# A minibinder against an Actinomycetes polyketide cyclase

The starting design is an 88-residue minibinder that pairs one of its strands with an N-terminal strand of the target, a polyketide cyclase from Actinomycetes, and lays its sheet across a neighboring helix.

Target sequence: MIEFPVVRAQSRVAPAFFHARWCDVATHPEWAPGMEYIRLDGPVRAGATGVMKTRDGVETPIRVSDLVPGAAFQDTVVLDGGELTVRHESHPDGTGSRLELHARIDGPRAAELYASMAGLDEVLAADLAGLIELVESEH

Starting binder: GELLYEKGGYRIFRYGNVIVELEYPNPKIIFDALKELSGLDKPLSEKVFQFIFRILEFLEAKGYKPKEVEELRKKFKKRYKKFLKKNS

Structure prediction before any mutation:
């Protein structure tokens, strides 16, 4: 298991609104421009499966690998020889939020995959900033 | 995004009115990853080399296994010099 840098930001908007946007996977391309689509095979819940595609990649399996209502949404993408897991957390901070993204790679080819994904941390930072701008514009 | 600050693997970016921070959580995990990567004979890109050098800077700032980290730095610096000659 190899971890990327933790991505952190703050917002004046309450945590539930960020959590709702992460759980609404079909809307991710609205703030994550590298994402073409995410589709789940059913309702969002722990264990839900589906597919995702980045604009530069191929369609890959994805699952909701953890869900803590109101607090955390975690997805896991299946790669060749490993898995990429991204945990999206929203925490109360006064009337607003402290937001964190935790990305890691697991599996026998984790080091090779980690190197091939150099810069993912900065992509996640840009995506989080885009989400904050979107959510703040709506509230 | 505008880079506002960078030291020892910690970075702060500005995206309009939004500030985003990036920080490595665990030096041991990152060190073990670099050690494994140093044993792979596959070609690395400019982007990957810069990513590796940022990680090495983080490990040095934490004082994590300084002798072994310096050995890794020398190893990747040699590979980077070869990369630059090949792509000059």
């Amino acid at each position: 298991m190899i971890e990327f840098p933790v991505v952190r930001a703050q917002s004046r908007v309450a945590p539930a609104f960020f959590h709702a946007r992460w759980c609404d996977v079909a809307t991710h391309p609205e703030w994550a421009p590298g994402m073409e689509y995410i589709r789940l095979d059913g309702p969002v819940r722990a264990g839900a499966t589906g597919v995702m595609k980045t604009r530069d990649g191929v369609e890959t399996p994805i699952r909701v690998s953890d869900l803590v209502p109101g607090a955390a949404f975690q997805d896991t993408v299946v790669l060749d020889g490993g898995e990429l897991t991204v945990r999206h957390e929203s925490h109360p901070d006064g009337t607003g939020s402290r937001l964190e993204l935790h990305a890691r790679i697991d599996g026998p080819r984790a080091a090779e995959l980690y190197a091939s994904m150099a810069g993912l941390d900065e992509v996640l930072a840009a995506d989080l900033a885009g989400l904050i701008e979107l959510v703040e514009s709506e509230h | 995004g505008e880079l506002l600050y960078e030291k020892g693997g910690y970075r702060i970016f500005r995206y309009g009115n939004v500030i985003v921070e990036l920080e490595y959580p665990n030096p041991k995990i990152i060190f073990d990853a670099l050690k494994e990567l140093s044993g792979l004979d596959k070609p690395l890109s400019e982007k990957v080399f810069q990513f590796i050098f940022r990680i090495l800077e983080f490990l040095e700032a934490k004082g994590y296994k300084p002798k072994e980290v310096e050995e890794l730095r020398k190893k990747f610096k040699k590979r980077y010099k070869k990369f630059l000659k090949k792509n000059s």

Every statement about binding here comes from a predicted score for the interface, and the structures too are computed rather than measured.

On binder strand 3, Glu21 and Glu23 make backbone hydrogen bonds with target Arg8 and Val6. The binder's Phe13, Tyr15, Val18, Val20 and Leu22 cover the target helix from Asp121 to Ile132, while its Arg11 forms salt bridges with target Asp121 and Glu122. Binder helix 2 and the preceding loop meet the target between Glu112 and Ala118. Each variant is compared with the template, the best design so far.

## Helix 2 and the face of the sheet

K47Y replaces a helix 2 lysine that rests against target Ala118. The predicted effect is neutral, and the template stands. Tyrosine keeps that contact and reaches target Gly119, while binder Pro25 loses target Val6.

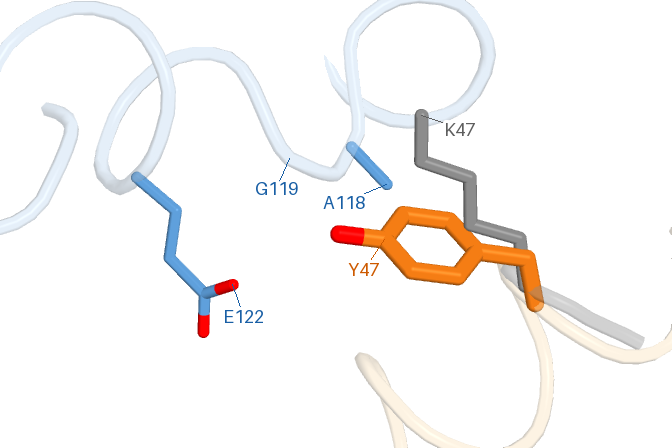
K47Y near target Ala118, Gly119 and Glu122, with the old side chain gray, the new one orange and target residues blue. Each close-up shows one of several predicted models, with close polar atoms joined by dashes; the text counts only contacts that most of the models share.

F13E and Y15D together change strand 2, where Phe13 lies against target Glu122 and Tyr15 covers target Ala125, Ala126 and Ala129. This variant is predicted to bind more weakly and is dropped. Neither new residue holds a steady contact, and binder Arg11 loses its salt bridges, although binder Arg54 gains one to target Glu122. Carboxylates probably suit this acidic, alanine-rich helix poorly, but the pair does not separate their effects.

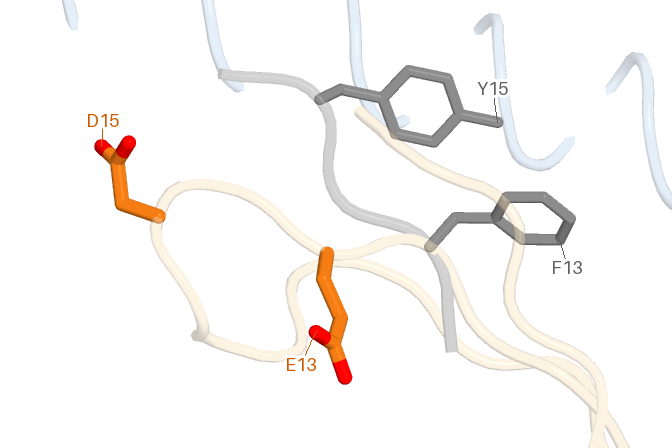
F13E and Y15D, with the old binder overlaid on the new pose and no target residue near enough to draw.

V48A trims a helix 2 valine that contacts target Ala115. The mutation is computed to be strongly favorable, and the variant becomes the template. Alanine still touches Ala115, and binder Leu37 now meets target Ala111. Removing the branched side chain may let the binder's helices settle more comfortably against the target.

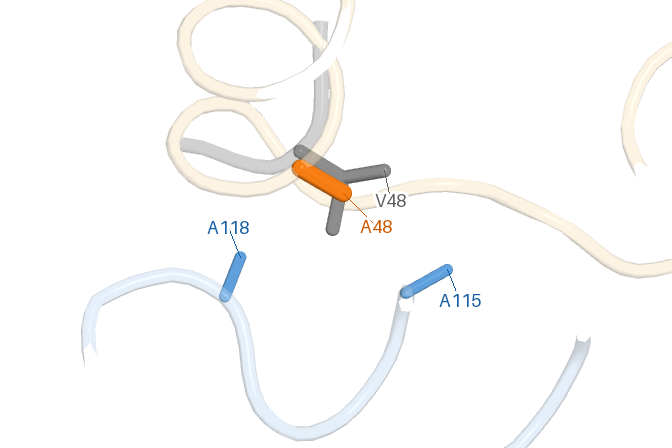
V48A beside target Ala115 and Ala118.

## The helices and their adjoining loops

A33F and K42V come together. Binder Ala33, on helix 1, touches target Ile2; loop residue Lys42 forms a salt bridge with target Glu112 but sits near the like charge of target Arg109. The pair is predicted to bind more tightly, and both are carried forward. Phe33 spans target Ile2, Ala111 and Tyr114, and Val42 leans on Glu112. Binder Ile30 gains target Tyr114, while binder Leu37 and Leu40 lose contacts. Added nonpolar burial, relief of repulsion, or both could be responsible.

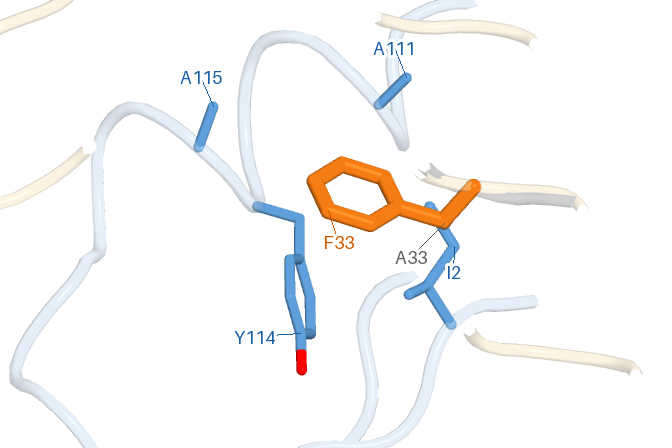
A33F among target Ile2, Ala111, Tyr114 and Ala115.

N26K changes a loop asparagine that only grazes target Glu3. The variant is level with the template by the score and is not kept. Nearby contacts rearrange, but the lysine finds no steady partner despite its complementary charge.

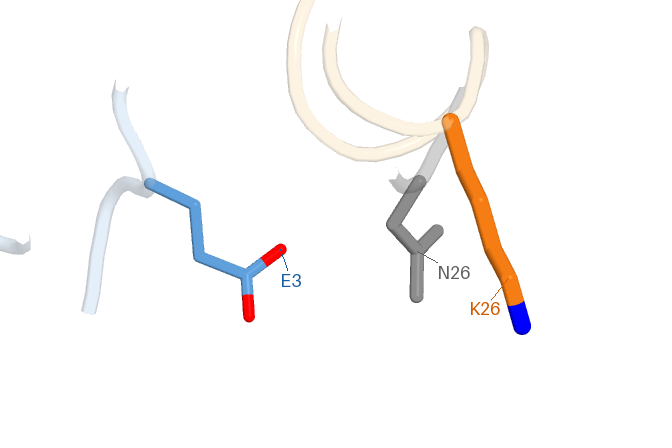
N26K near target Glu3.

F51M replaces a helix 2 ring that contacts target Phe4, Tyr114 and Ala118. The predicted effect is positive, so Met51 joins the template. It retains Tyr114 and Ala118 but gives up Phe4. The contacts alone do not explain the gain; perhaps a flexible side chain fits this space more easily.

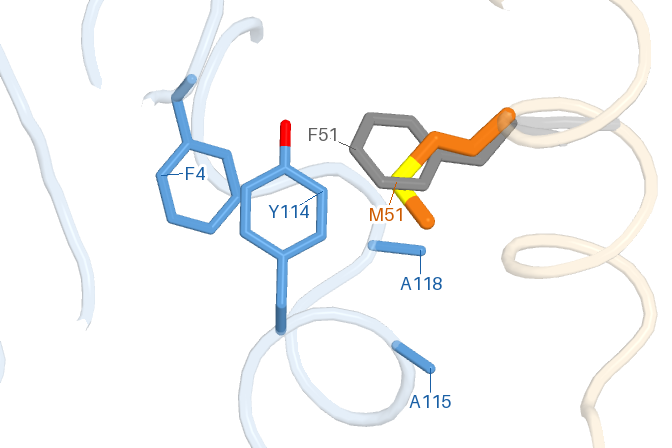
F51M with target Phe4, Tyr114, Ala115 and Ala118.

A48S adds a hydroxyl to an alanine that by now just brushes target Ala115 and Ala118. Predicted binding is about the same, and alanine stays. Serine hydrogen-bonds to the Ala115 backbone, which may only repay the cost of shedding water. Small size seems to be what matters here.

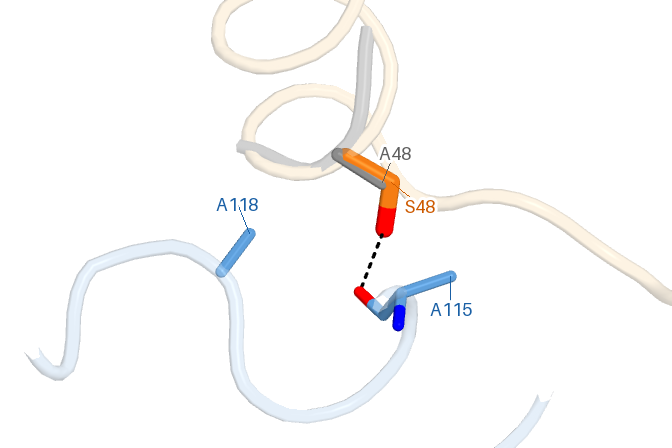
A48S beside target Ala115 and Ala118.

V42Y enlarges the loop residue lying against target Glu112. It is computed to be neutral, leaving valine in place. The ring has the same partner, so its extra bulk apparently adds little.

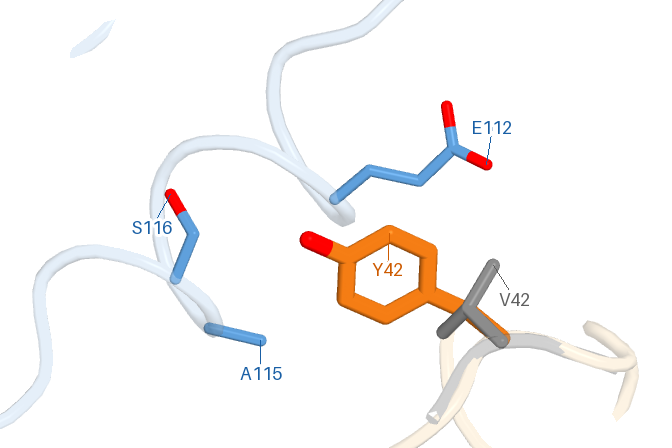
V42Y near target Glu112, Ala115 and Ser116.

## Strands 2 and 3

F13Y and E21K alter the ring over target Glu122 and the residue paired with the backbone of target Arg8. Together they are predicted to bind no better or worse, and neither is kept. Tyr13 preserves the packing and adds a hydrogen bond to Glu122. Lys21 maintains the strand pairing, as one might expect of a main-chain interaction.

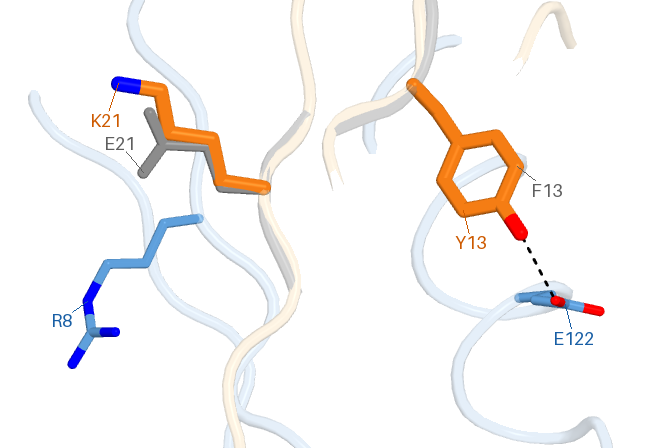
F13Y and E21K with target Glu122 and Arg8.

Y15I exchanges the ring covering target Ala125, Ala126 and Ala129 for a branched aliphatic group. The score hardly moves, and tyrosine remains. Isoleucine covers Ala125 and Ala129, and binder Asn17 gains a backbone hydrogen bond with target Glu133. Nonpolar cover appears sufficient, aromatic or not.

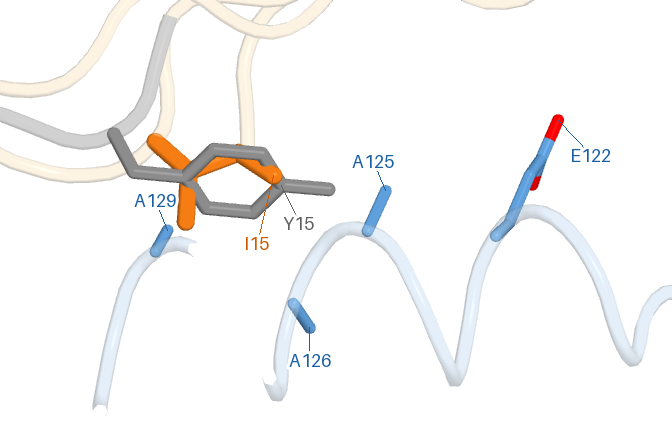
Y15I along target Glu122, Ala125, Ala126 and Ala129.

## The loop after strand 3 and helix 1

P25V replaces a loop proline that contacts target Glu3 and Val6. There is no appreciable predicted effect, so the template is unchanged. Valine holds only Val6, suggesting that the Glu3 contact is dispensable.

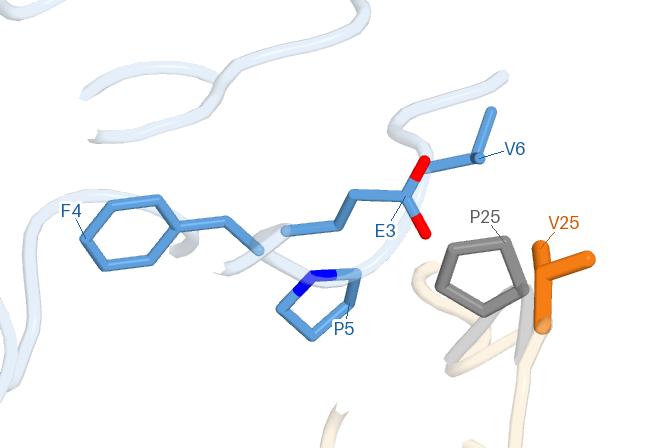
P25V beside target Glu3, Phe4, Pro5 and Val6.

The next variant combines P25V with E36L, at a helix 1 glutamate resting on target Ala111. It ties with the template by the score and is set aside. Val25 again meets target Val6, and Leu36 keeps Ala111, a contact that seems not to depend on charge.

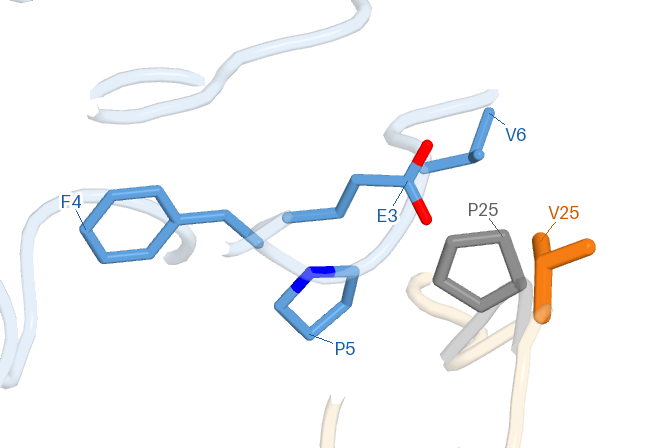
P25V in the double mutant, with target Glu3, Phe4, Pro5 and Val6.

Y24F removes the hydroxyl from a loop tyrosine lying against target Pro5. The computed result is neutral, and tyrosine is retained. Phenylalanine makes the same contact, so the ring presumably does the work.

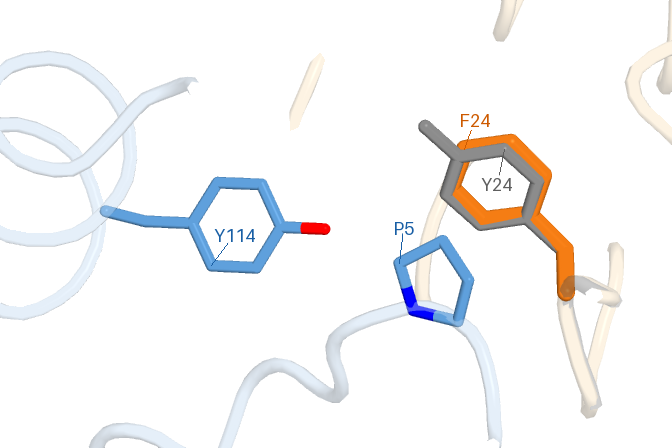
Y24F near target Pro5 and Tyr114.

## Across the sheet, loop and helix 1

F13D puts a short acid in place of the strand 2 ring on target Glu122. This variant is predicted to bind far worse and is discarded. Asp13 has no stable contact, the binder shifts, and its Arg11 loses the salt bridges to target Asp121 and Glu122. Lost packing and repulsion between acids are the likely causes, consistent with the earlier pairs containing F13Y and F13E.

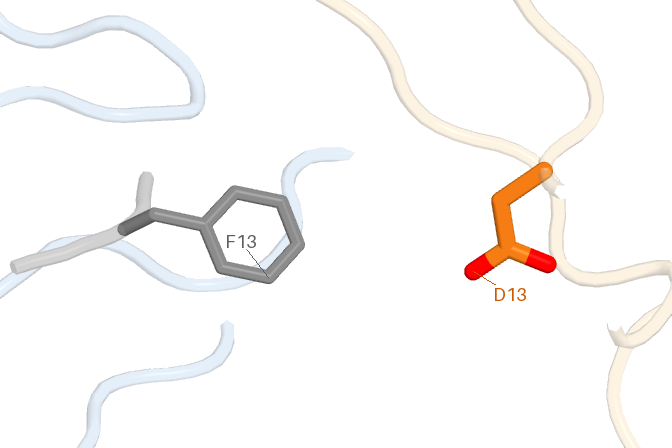
F13D, with the old binder overlaid on the new pose and no target residue close enough to show.

P25K introduces a positive charge where proline meets target Glu3 and Val6. Predicted binding holds steady, and proline stays. Like valine, lysine keeps only Val6, forming no salt bridge with Glu3.

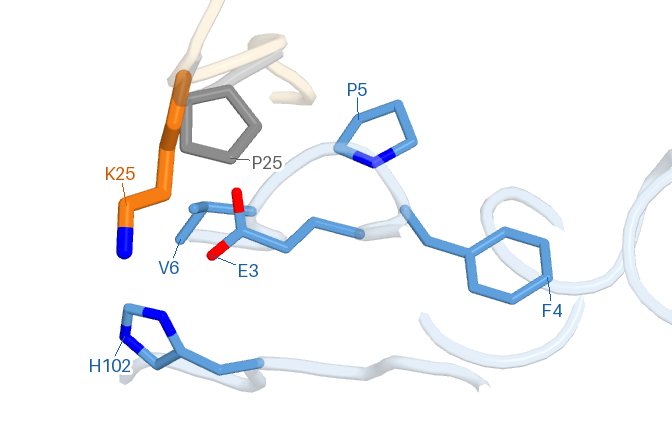
P25K with target Glu3, Phe4, Pro5, Val6 and His102.

L37V shortens a helix 1 leucine that now sits against target Ala115. The variant is neither superior nor inferior by the score and is not adopted. Valine merely skims target Ala111, so the leucine's contact probably contributes little.

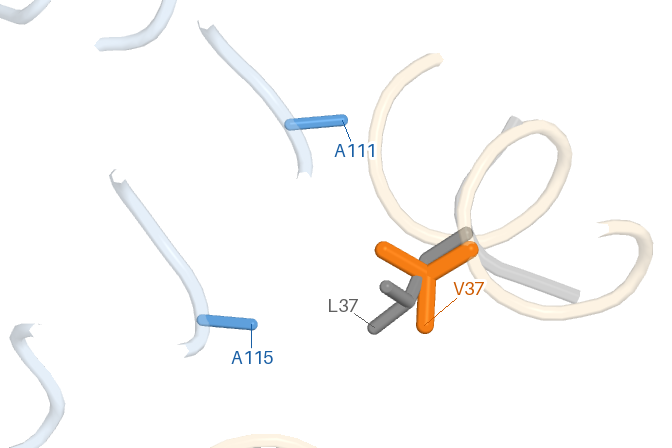
L37V near target Ala111 and Ala115.

N26S places a smaller polar residue at the loop position that lightly touches target Glu3. The predicted effect is negligible, and asparagine remains. Serine's contact is just as marginal; with N26K, this suggests a peripheral position.

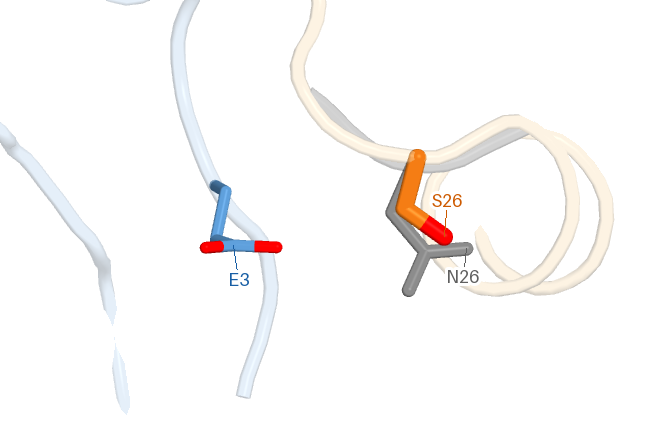
N26S near target Glu3.

E21Q removes the charge from the strand 3 residue paired with target Arg8. It is computed to make little difference, so glutamate stays. The backbone hydrogen bonding persists, as it does with lysine, and the side chain's charge appears unimportant.

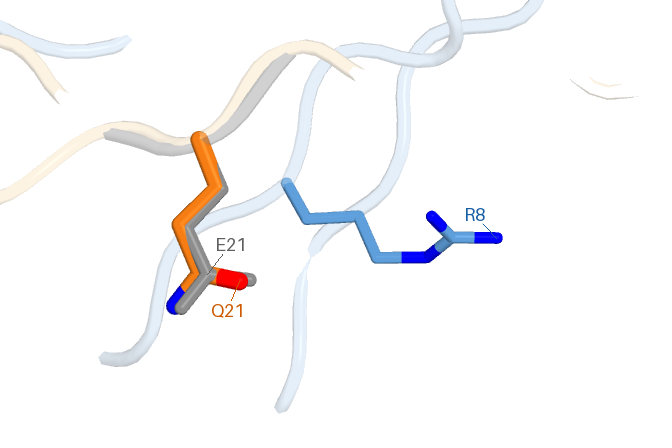
E21Q opposite target Arg8.

I29K replaces a helix 1 isoleucine that contacts target Met1. The variant is predicted to bind about as well as the template and is not carried forward. Lysine scarcely reaches Met1, but a contact with a chain terminus, often a mobile region, may be worth little.

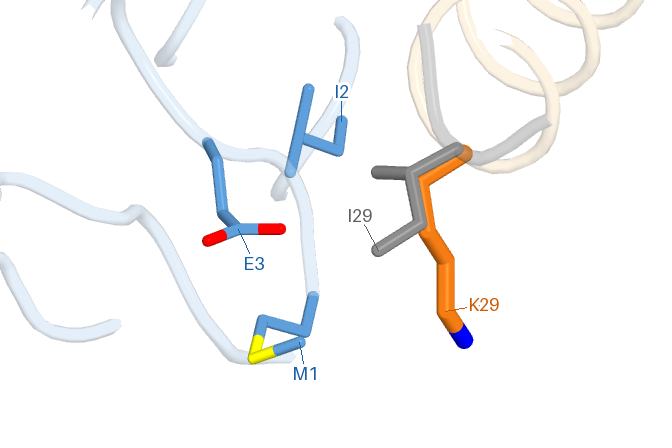
I29K beside target Met1, Ile2 and Glu3.

## The interface as a whole

The best design carries A33F, K42V, V48A and F51M. It is far superior to the start by the score, and its interface is predicted with confidence.

Final binder: GELLYEKGGYRIFRYGNVIVELEYPNPKIIFDFLKELSGLDVPLSEKAFQMIFRILEFLEAKGYKPKEVEELRKKFKKRYKKFLKKNS

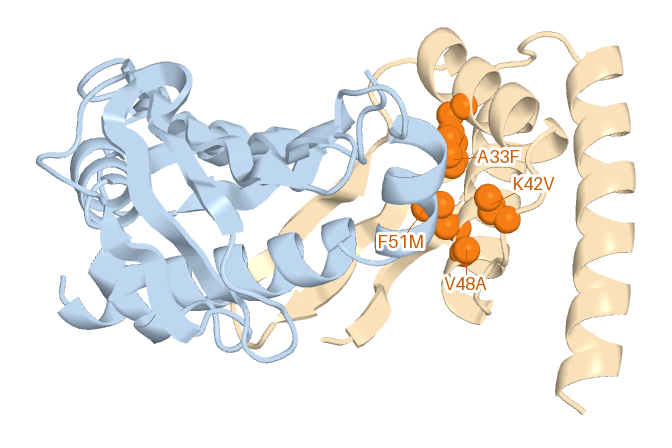
The final complex, with the target pale blue, the binder pale orange and side chains that differ from the start as orange spheres.

The predictions favor a binder that pairs its strand 3 backbone with target Val6 and Arg8 and covers the adjacent helix with a largely nonpolar sheet. That means an aromatic ring at binder position 13, an aromatic or aliphatic group at 15, and Arg11 placed to reach target Asp121 and Glu122. On helix 2, they favor a small residue at 48, alanine or serine, and methionine over phenylalanine at 51. Binder Phe33 and Val42 are favored as a pair, with their separate shares unknown.

Binder positions 21, 24, 25, 26, 29, 36 and 37 tolerate the substitutions tried, without predicted gain. What the predictions argue against is valine's bulk at 48 and acids on the face of strand 2, most clearly at position 13 opposite target Glu122.